A minibinder against a bacterial putative translation initiation inhibitor

The binder covered a surface formed mostly by two loops of a putative translation initiation inhibitor from bacteria. One offered a lysine and exposed backbone, the other an asparagine, a histidine, a leucine and a tyrosine in a row.

Target sequence: MKPVHTKYSTRDGGHYVPAMEHNDVLYISGQLSMNPETGKIPAGGIKEEAKQALANMELVLKERGLAKEDVILCRLYTPDVKYWPDINEVYAHFFGNHKPARVVVPSNHLYAGCLVEVEAIAAIKEEAQ

Starting binder sequence: QTLQERVDYMVESAEYFLEQYARRNPELRRLFAELKRMYDAGEPLEDIEDKAYEFWKAFAKAQ

All structures and outcomes described here were computed for the modelled interface, and none was measured. The binder, 63 residues long, met the target through its first and third helices. Each trial was made on the current lead, initially the starting design, and compared with it.

The first trial, F17L, replaced a first-helix phenylalanine that rested against the target's His109, Leu110 and Tyr111. The variant was predicted to bind worse. Leu17 found no lasting contact, although the binder's Ala60 now met the target's Tyr111. A branched side chain probably covered this patch less well than a flat ring.

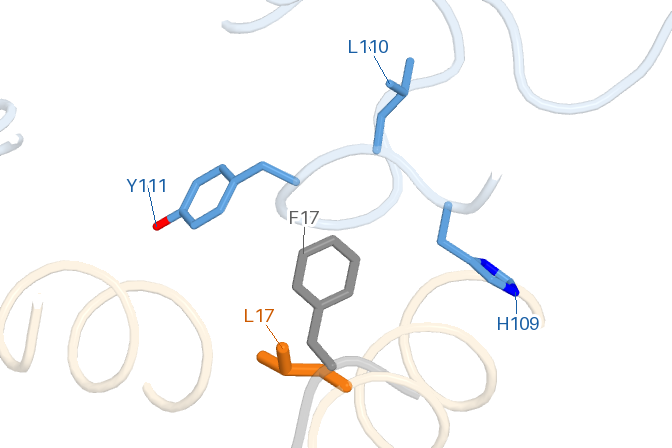
F17L beside the target's His109, Leu110 and Tyr111, with the old side chain gray, the new one orange and target residues blue. In every panel, a dashed line is a polar contact in that particular model; only those that persist from model to model count as bonds in the text.

E12A shortened a glutamate on the same helix that lay against the target's His109. The ranking was essentially unchanged. Ala12 only grazed the histidine, suggesting that the glutamate's contact had contributed little.

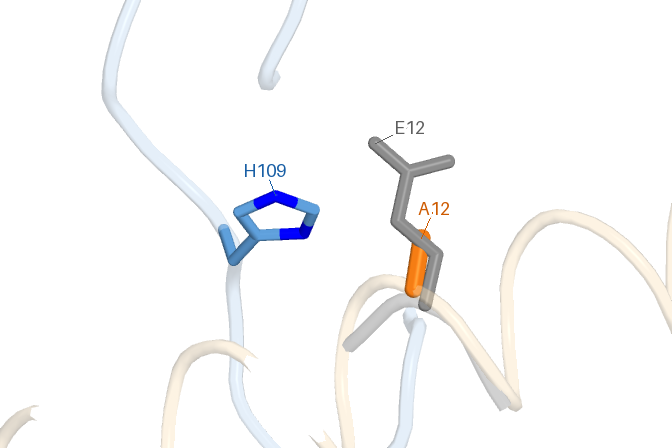
E12A beside the target's His109.

Y9F/M10E/F17S altered Phe17 along with Tyr9, which hydrogen-bonded to the target's His109 and packed against it, Gly113 and Leu115, and Met10, which brushed the target's Ala112. This design ranked far lower and could not be placed reliably on the target. Losing a hydroxyl and a ring while adding a charge could each have mattered.

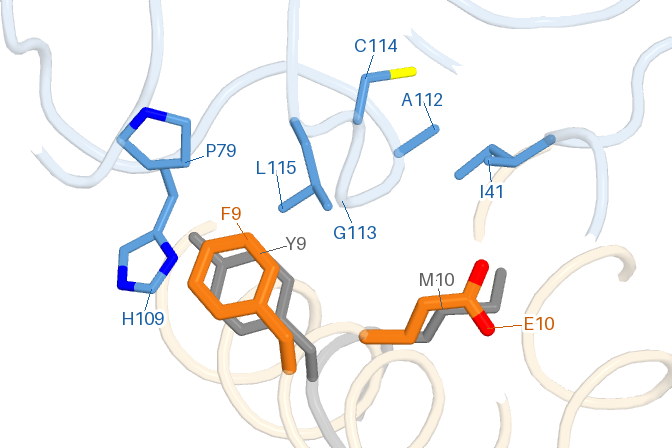
Y9F and M10E with nearby target residues, including His109, Ala112, Gly113 and Leu115.

On the third helix, W56V replaced a tryptophan that lay against the target's Tyr111 and Ala112 and made a backbone hydrogen bond to Tyr111. Predicted binding stayed about level. Val56 preserved these interactions, so the large ring appeared dispensable in this setting.

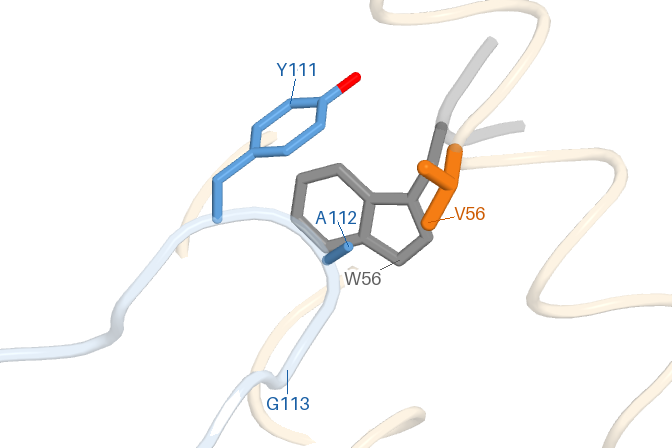
W56V beside the target's Tyr111, Ala112 and Gly113.

Y9I/E12D/F59R changed both Tyr9 and Glu12, neighbours of the target's His109, together with Phe59, which lightly touched the target's Tyr111. The prediction was far worse, with no dependable binding position. Isoleucine lacks both the ring and the hydroxyl of Tyr9, a plausible cost, but the replacements were not separated.

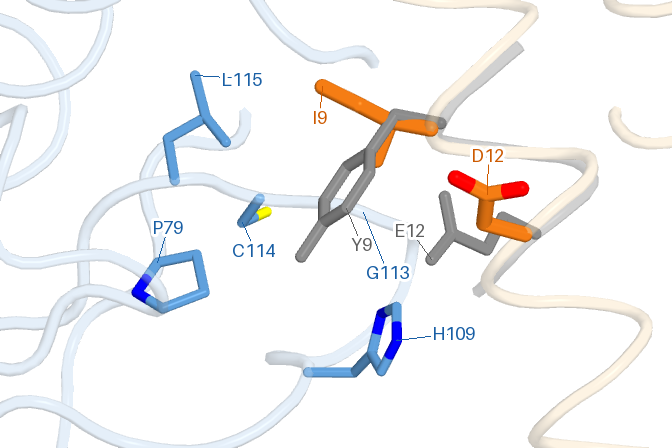
Y9I and E12D, laid onto the earlier design's pose, near the target's Pro79, His109, Gly113 and Leu115.

Y16Q/D50Y/W56D involved both helices. Tyr16 hydrogen-bonded to the target's Asn108 and lay against it and His109, Asp50 formed a salt bridge with the target's Lys40, and Trp56 covered the target's Tyr111 and Ala112. The variant ranked far lower, and its placement was uncertain. A carboxylate at position 56 may have suited that largely nonpolar patch poorly, though the other replacements could also have been responsible.

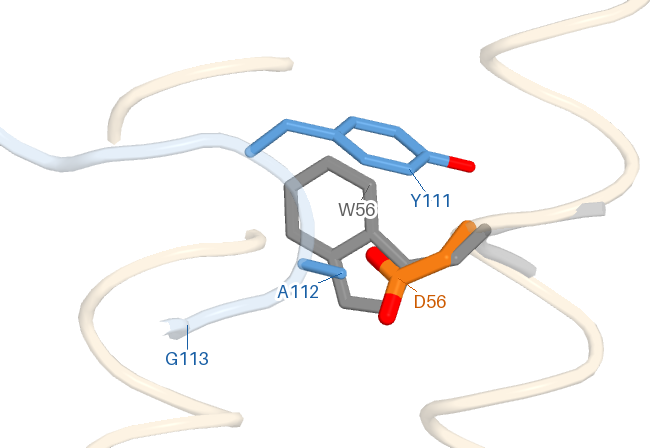
W56D beside the target's Tyr111, Ala112 and Gly113.

Q1T/S13F/D50L replaced Gln1, which skimmed the target's Gly44, Gly45, Glu49 and Leu115; Ser13, which hydrogen-bonded to the target's His109; and the salt-bridging Asp50. Binding was predicted to be far worse, and no trustworthy arrangement emerged. Phenylalanine may have crowded the space where the small serine fitted, but it was not tested alone.

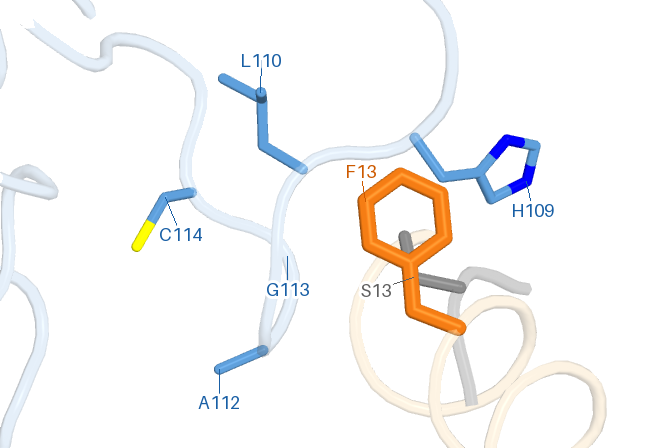
S13F among target residues including His109, Leu110, Ala112 and Gly113.

R6Q/D50L/Y53R changed the residues facing the lysine-bearing loop. Arg6 lay against the target's Ile41 and hydrogen-bonded to its backbone and that of Pro42. Asp50 paired with the target's Lys40, while Tyr53 rested on that lysine and bonded to the Ile41 backbone. The design ranked lower. Gln6 kept the arginine's contacts, and the binder's Ala60 gained a backbone hydrogen bond to the target's Tyr111. However, Leu50 lost the salt bridge, and Arg53 gave up the backbone bond while bringing positive charge close to Lys40. Trading attraction for repulsion was a likely cause.

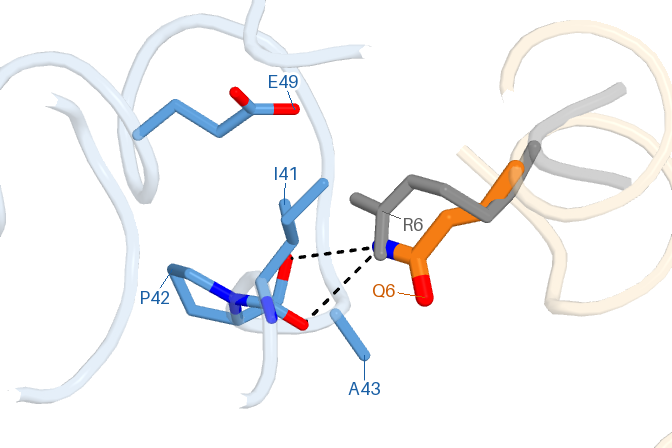
R6Q near the target's Ile41, Pro42, Ala43 and Glu49.

R6K/E12A/R24G again changed Arg6, at the target's Ile41 and Pro42, and Glu12, at the target's His109, along with a loop arginine that had no steady contact. The combination was predicted to bind better and became the current lead. Lys6 retained the packing and backbone bond at Ile41 but not the bond to Pro42, Ala12 scarcely reached His109, and Gly24 stayed clear. These contacts did not explain the gain. Since E12A alone had been neutral, the other replacements or the combination presumably mattered.

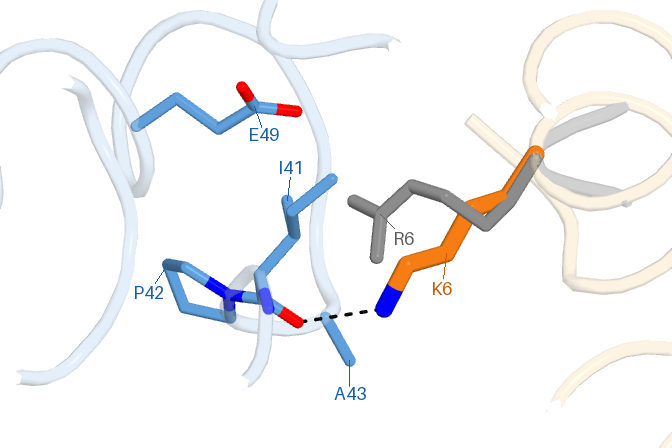
R6K near the target's Ile41, Pro42, Ala43 and Glu49.

W56I/K57N/F59W altered the third helix, where Trp56 lay on the target's Tyr111 and Ala112, and Lys57 and Phe59 just reached Tyr111. It ranked below the current lead. Ile56 kept the packing and backbone bond, Asn57 made no steady contact, and Trp59 settled against Tyr111. Farther along, the binder's Asp50 lost its salt bridge to the target's Lys40, which may have offset the added packing.

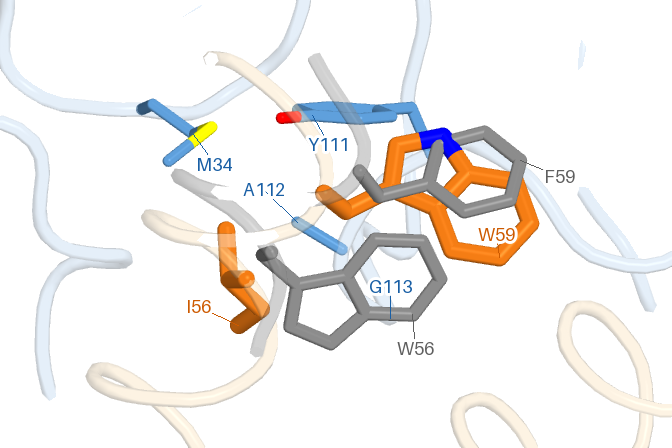
W56I and F59W near the target's Met34, Tyr111, Ala112 and Gly113.

F17H/W56I/F59W replaced the aromatic residues around the target's Tyr111, including Phe17, which also touched His109 and Leu110. The variant was predicted to bind worse. His17 packed against His109 and bonded to the Leu110 backbone but left Tyr111. Ile56 and Trp59 both met Tyr111, though position 56 lost its backbone bond. The binder's Ser13 switched its hydrogen bond from His109 to the target's Gly113 backbone, and the Asp50 salt bridge disappeared. No single cause stood out.

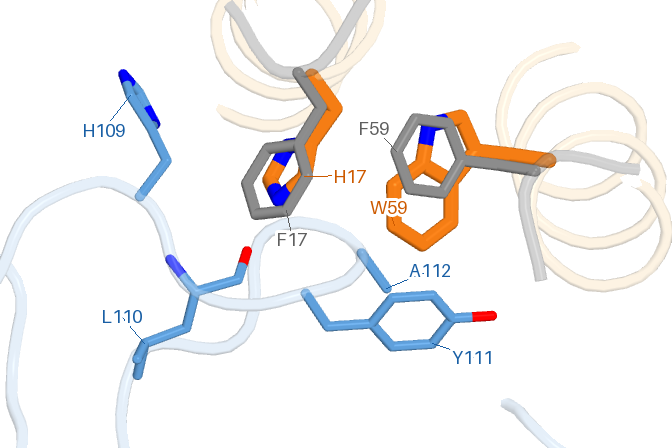
F17H and F59W beside the target's His109, Leu110, Tyr111 and Ala112.

W56I was then tried alone, replacing the tryptophan on the target's Tyr111 and Ala112. The design ranked lower. Ile56 still touched both residues but lacked the backbone hydrogen bond to Tyr111. Valine had kept that bond at no cost in the starting design, so backbone positioning may have mattered more than side-chain size.

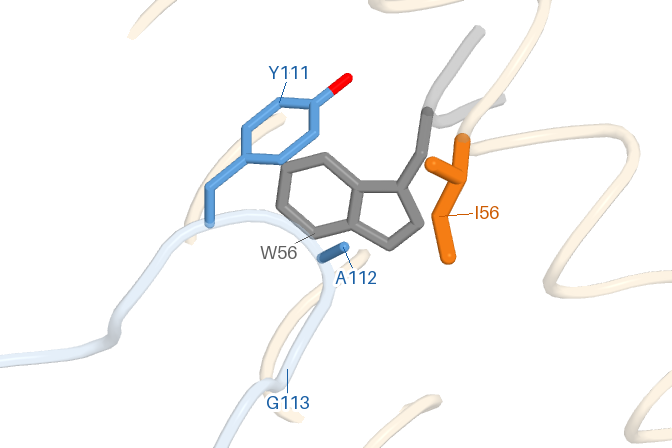
W56I beside the target's Tyr111, Ala112 and Gly113.

Q1G removed the terminal side chain that skimmed the target's Gly44, Gly45, Glu49 and Leu115. This variant ranked higher and became the current lead, retaining R6K/E12A/R24G. Gly1 made no steady contact, but the binder's Thr2 now packed against the target's Gly44 and Gly45, and its Glu5 hydrogen-bonded to the target's Tyr83. Meanwhile, the binder's Tyr9 left His109, and Ser13 lost its hydrogen bond to that histidine. Removing the glutamine seemingly let the start of the helix settle closer to the target.

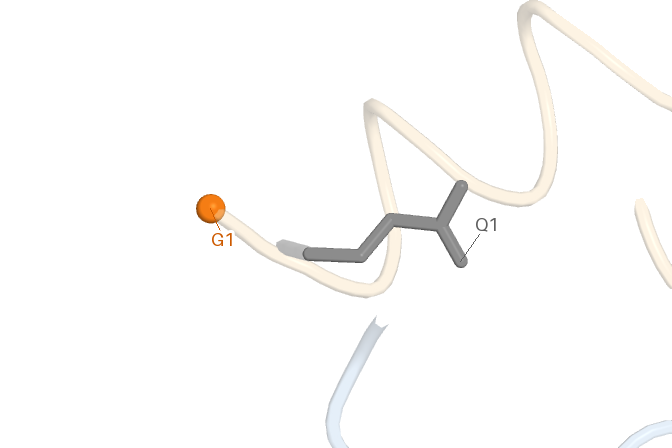
Q1G, with the old binder laid onto the new pose and no target residue close enough to be drawn.

F17H/W56I/F59W was repeated on this lead, in which Phe17, Trp56 and Phe59 all packed against the target's Tyr111. Predicted binding was far worse. Ile56 and Trp59 still met the tyrosine, while His17 touched only the target's His109. The binder's Tyr9 returned to His109, and the contacts of Thr2 and Glu5 vanished, suggesting a slide back toward the earlier seating.

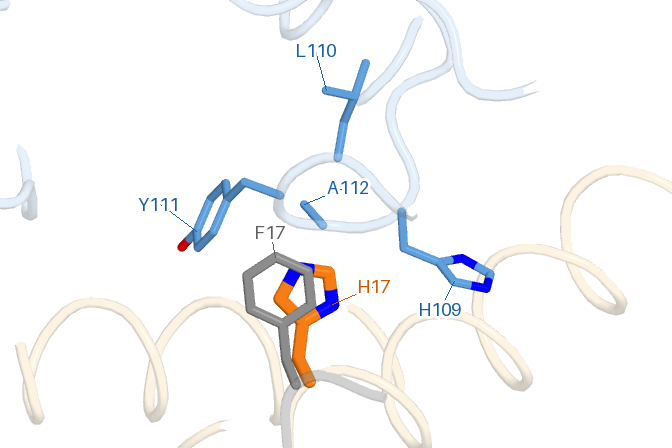
F17H beside the target's His109, Leu110, Tyr111 and Ala112.

F17S, on its own, removed the ring spanning the target's His109, Leu110 and Tyr111. The design ranked far lower. Ser17 held no steady contact, and a new hydrogen bond from the binder's Ser13 to the Leu110 backbone evidently did not compensate. Serine was probably too small to cover the patch.

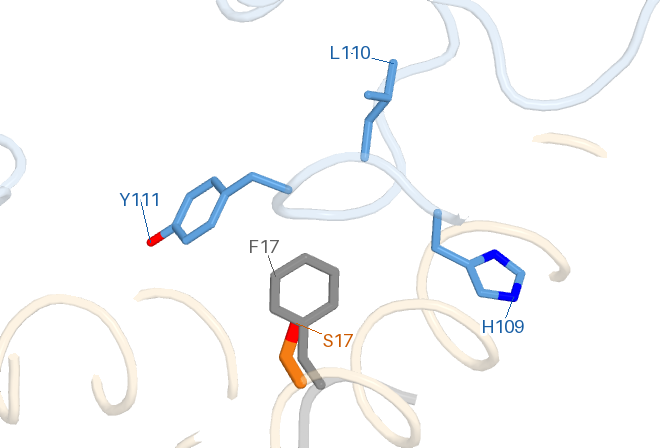
F17S beside the target's His109, Leu110 and Tyr111.

F17H, also alone, exchanged the same phenylalanine, with the same contacts, for histidine. The ranking barely moved. His17 packed against the target's His109 and Tyr111, and the binder's Ser13 bonded to the Leu110 backbone. Set beside leucine and serine, this suggested that a flat aromatic ring was what mattered, even a polar one. Phe17 remained in the current lead.

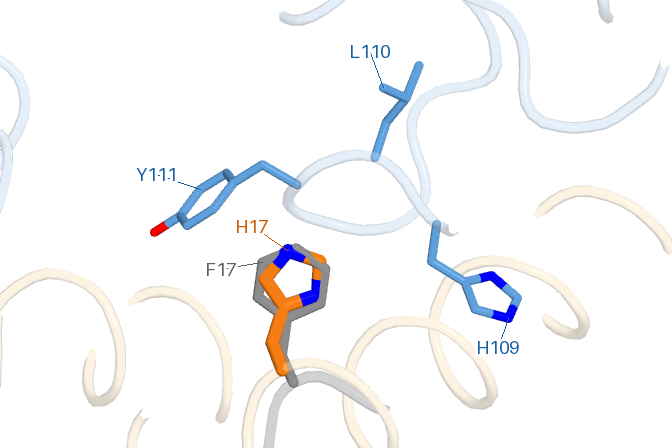
F17H beside the target's His109, Leu110 and Tyr111.

I48V/W56I/F59W combined a change at Ile48, which had no steady target contact, with changes at Trp56 and Phe59, both against the target's Tyr111. The variant was predicted to bind far worse. Val48 stayed clear and the other new residues kept their packing, but the binder's Thr2 and Glu5 lost their contacts as Tyr9 and Ser13 resumed hydrogen bonds to the target's His109. The same retreat had accompanied F17H/W56I/F59W on this lead, making the shared pair the likelier cause.

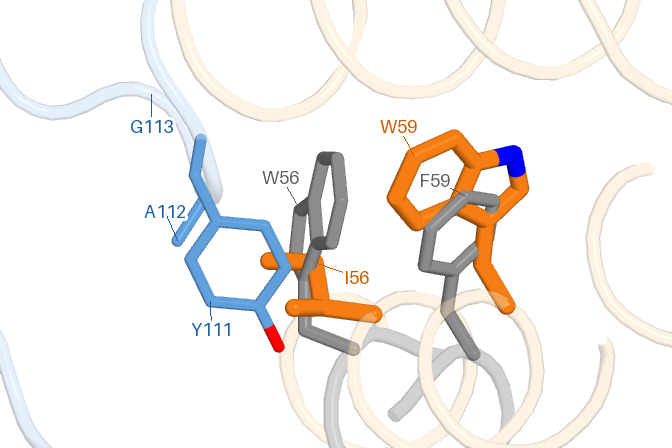
W56I and F59W beside the target's Tyr111, Ala112 and Gly113.

The best design overall carried Q1G/R6K/E12A/R24G. It ranked far higher than the starting design, and its interface was predicted with confidence.

Final binder sequence: GTLQEKVDYMVASAEYFLEQYARGNPELRRLFAELKRMYDAGEPLEDIEDKAYEFWKAFAKAQ

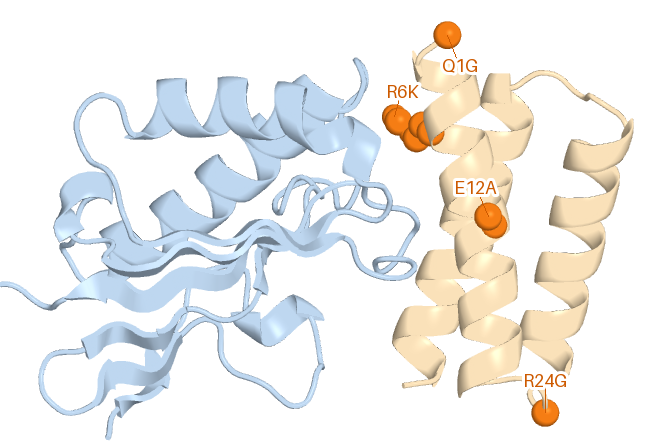
The final complex, with the target pale blue, the binder pale orange and side chains that differ from the start shown as orange spheres.

The predictions favored an aromatic ring at binder position 17, against the target's His109 and Tyr111, with Trp56 and Phe59 also covering Tyr111. Along the first helix, the preferred design used Tyr16 to bond to the target's Asn108, a small Ser13 to bond to the Gly113 backbone, and Tyr9 to cover Pro79, Tyr83, Gly113 and Leu115. Glycine at position 1 went with close contacts from Thr2 to the target's Gly44 and Gly45, and from Glu5 to its Tyr83. The hydrogen-bond donors Lys6 and Tyr53 engaged the backbone of the target's Ile41, while position 12 needed only alanine.

The predictions disfavored leucine or serine at position 17 and isoleucine at 56. On weaker evidence from combined replacements, they also argued against bulk at 13, a carboxylate at 56, loss of the tyrosines at 9 and 16, and positive charge facing the target's Lys40.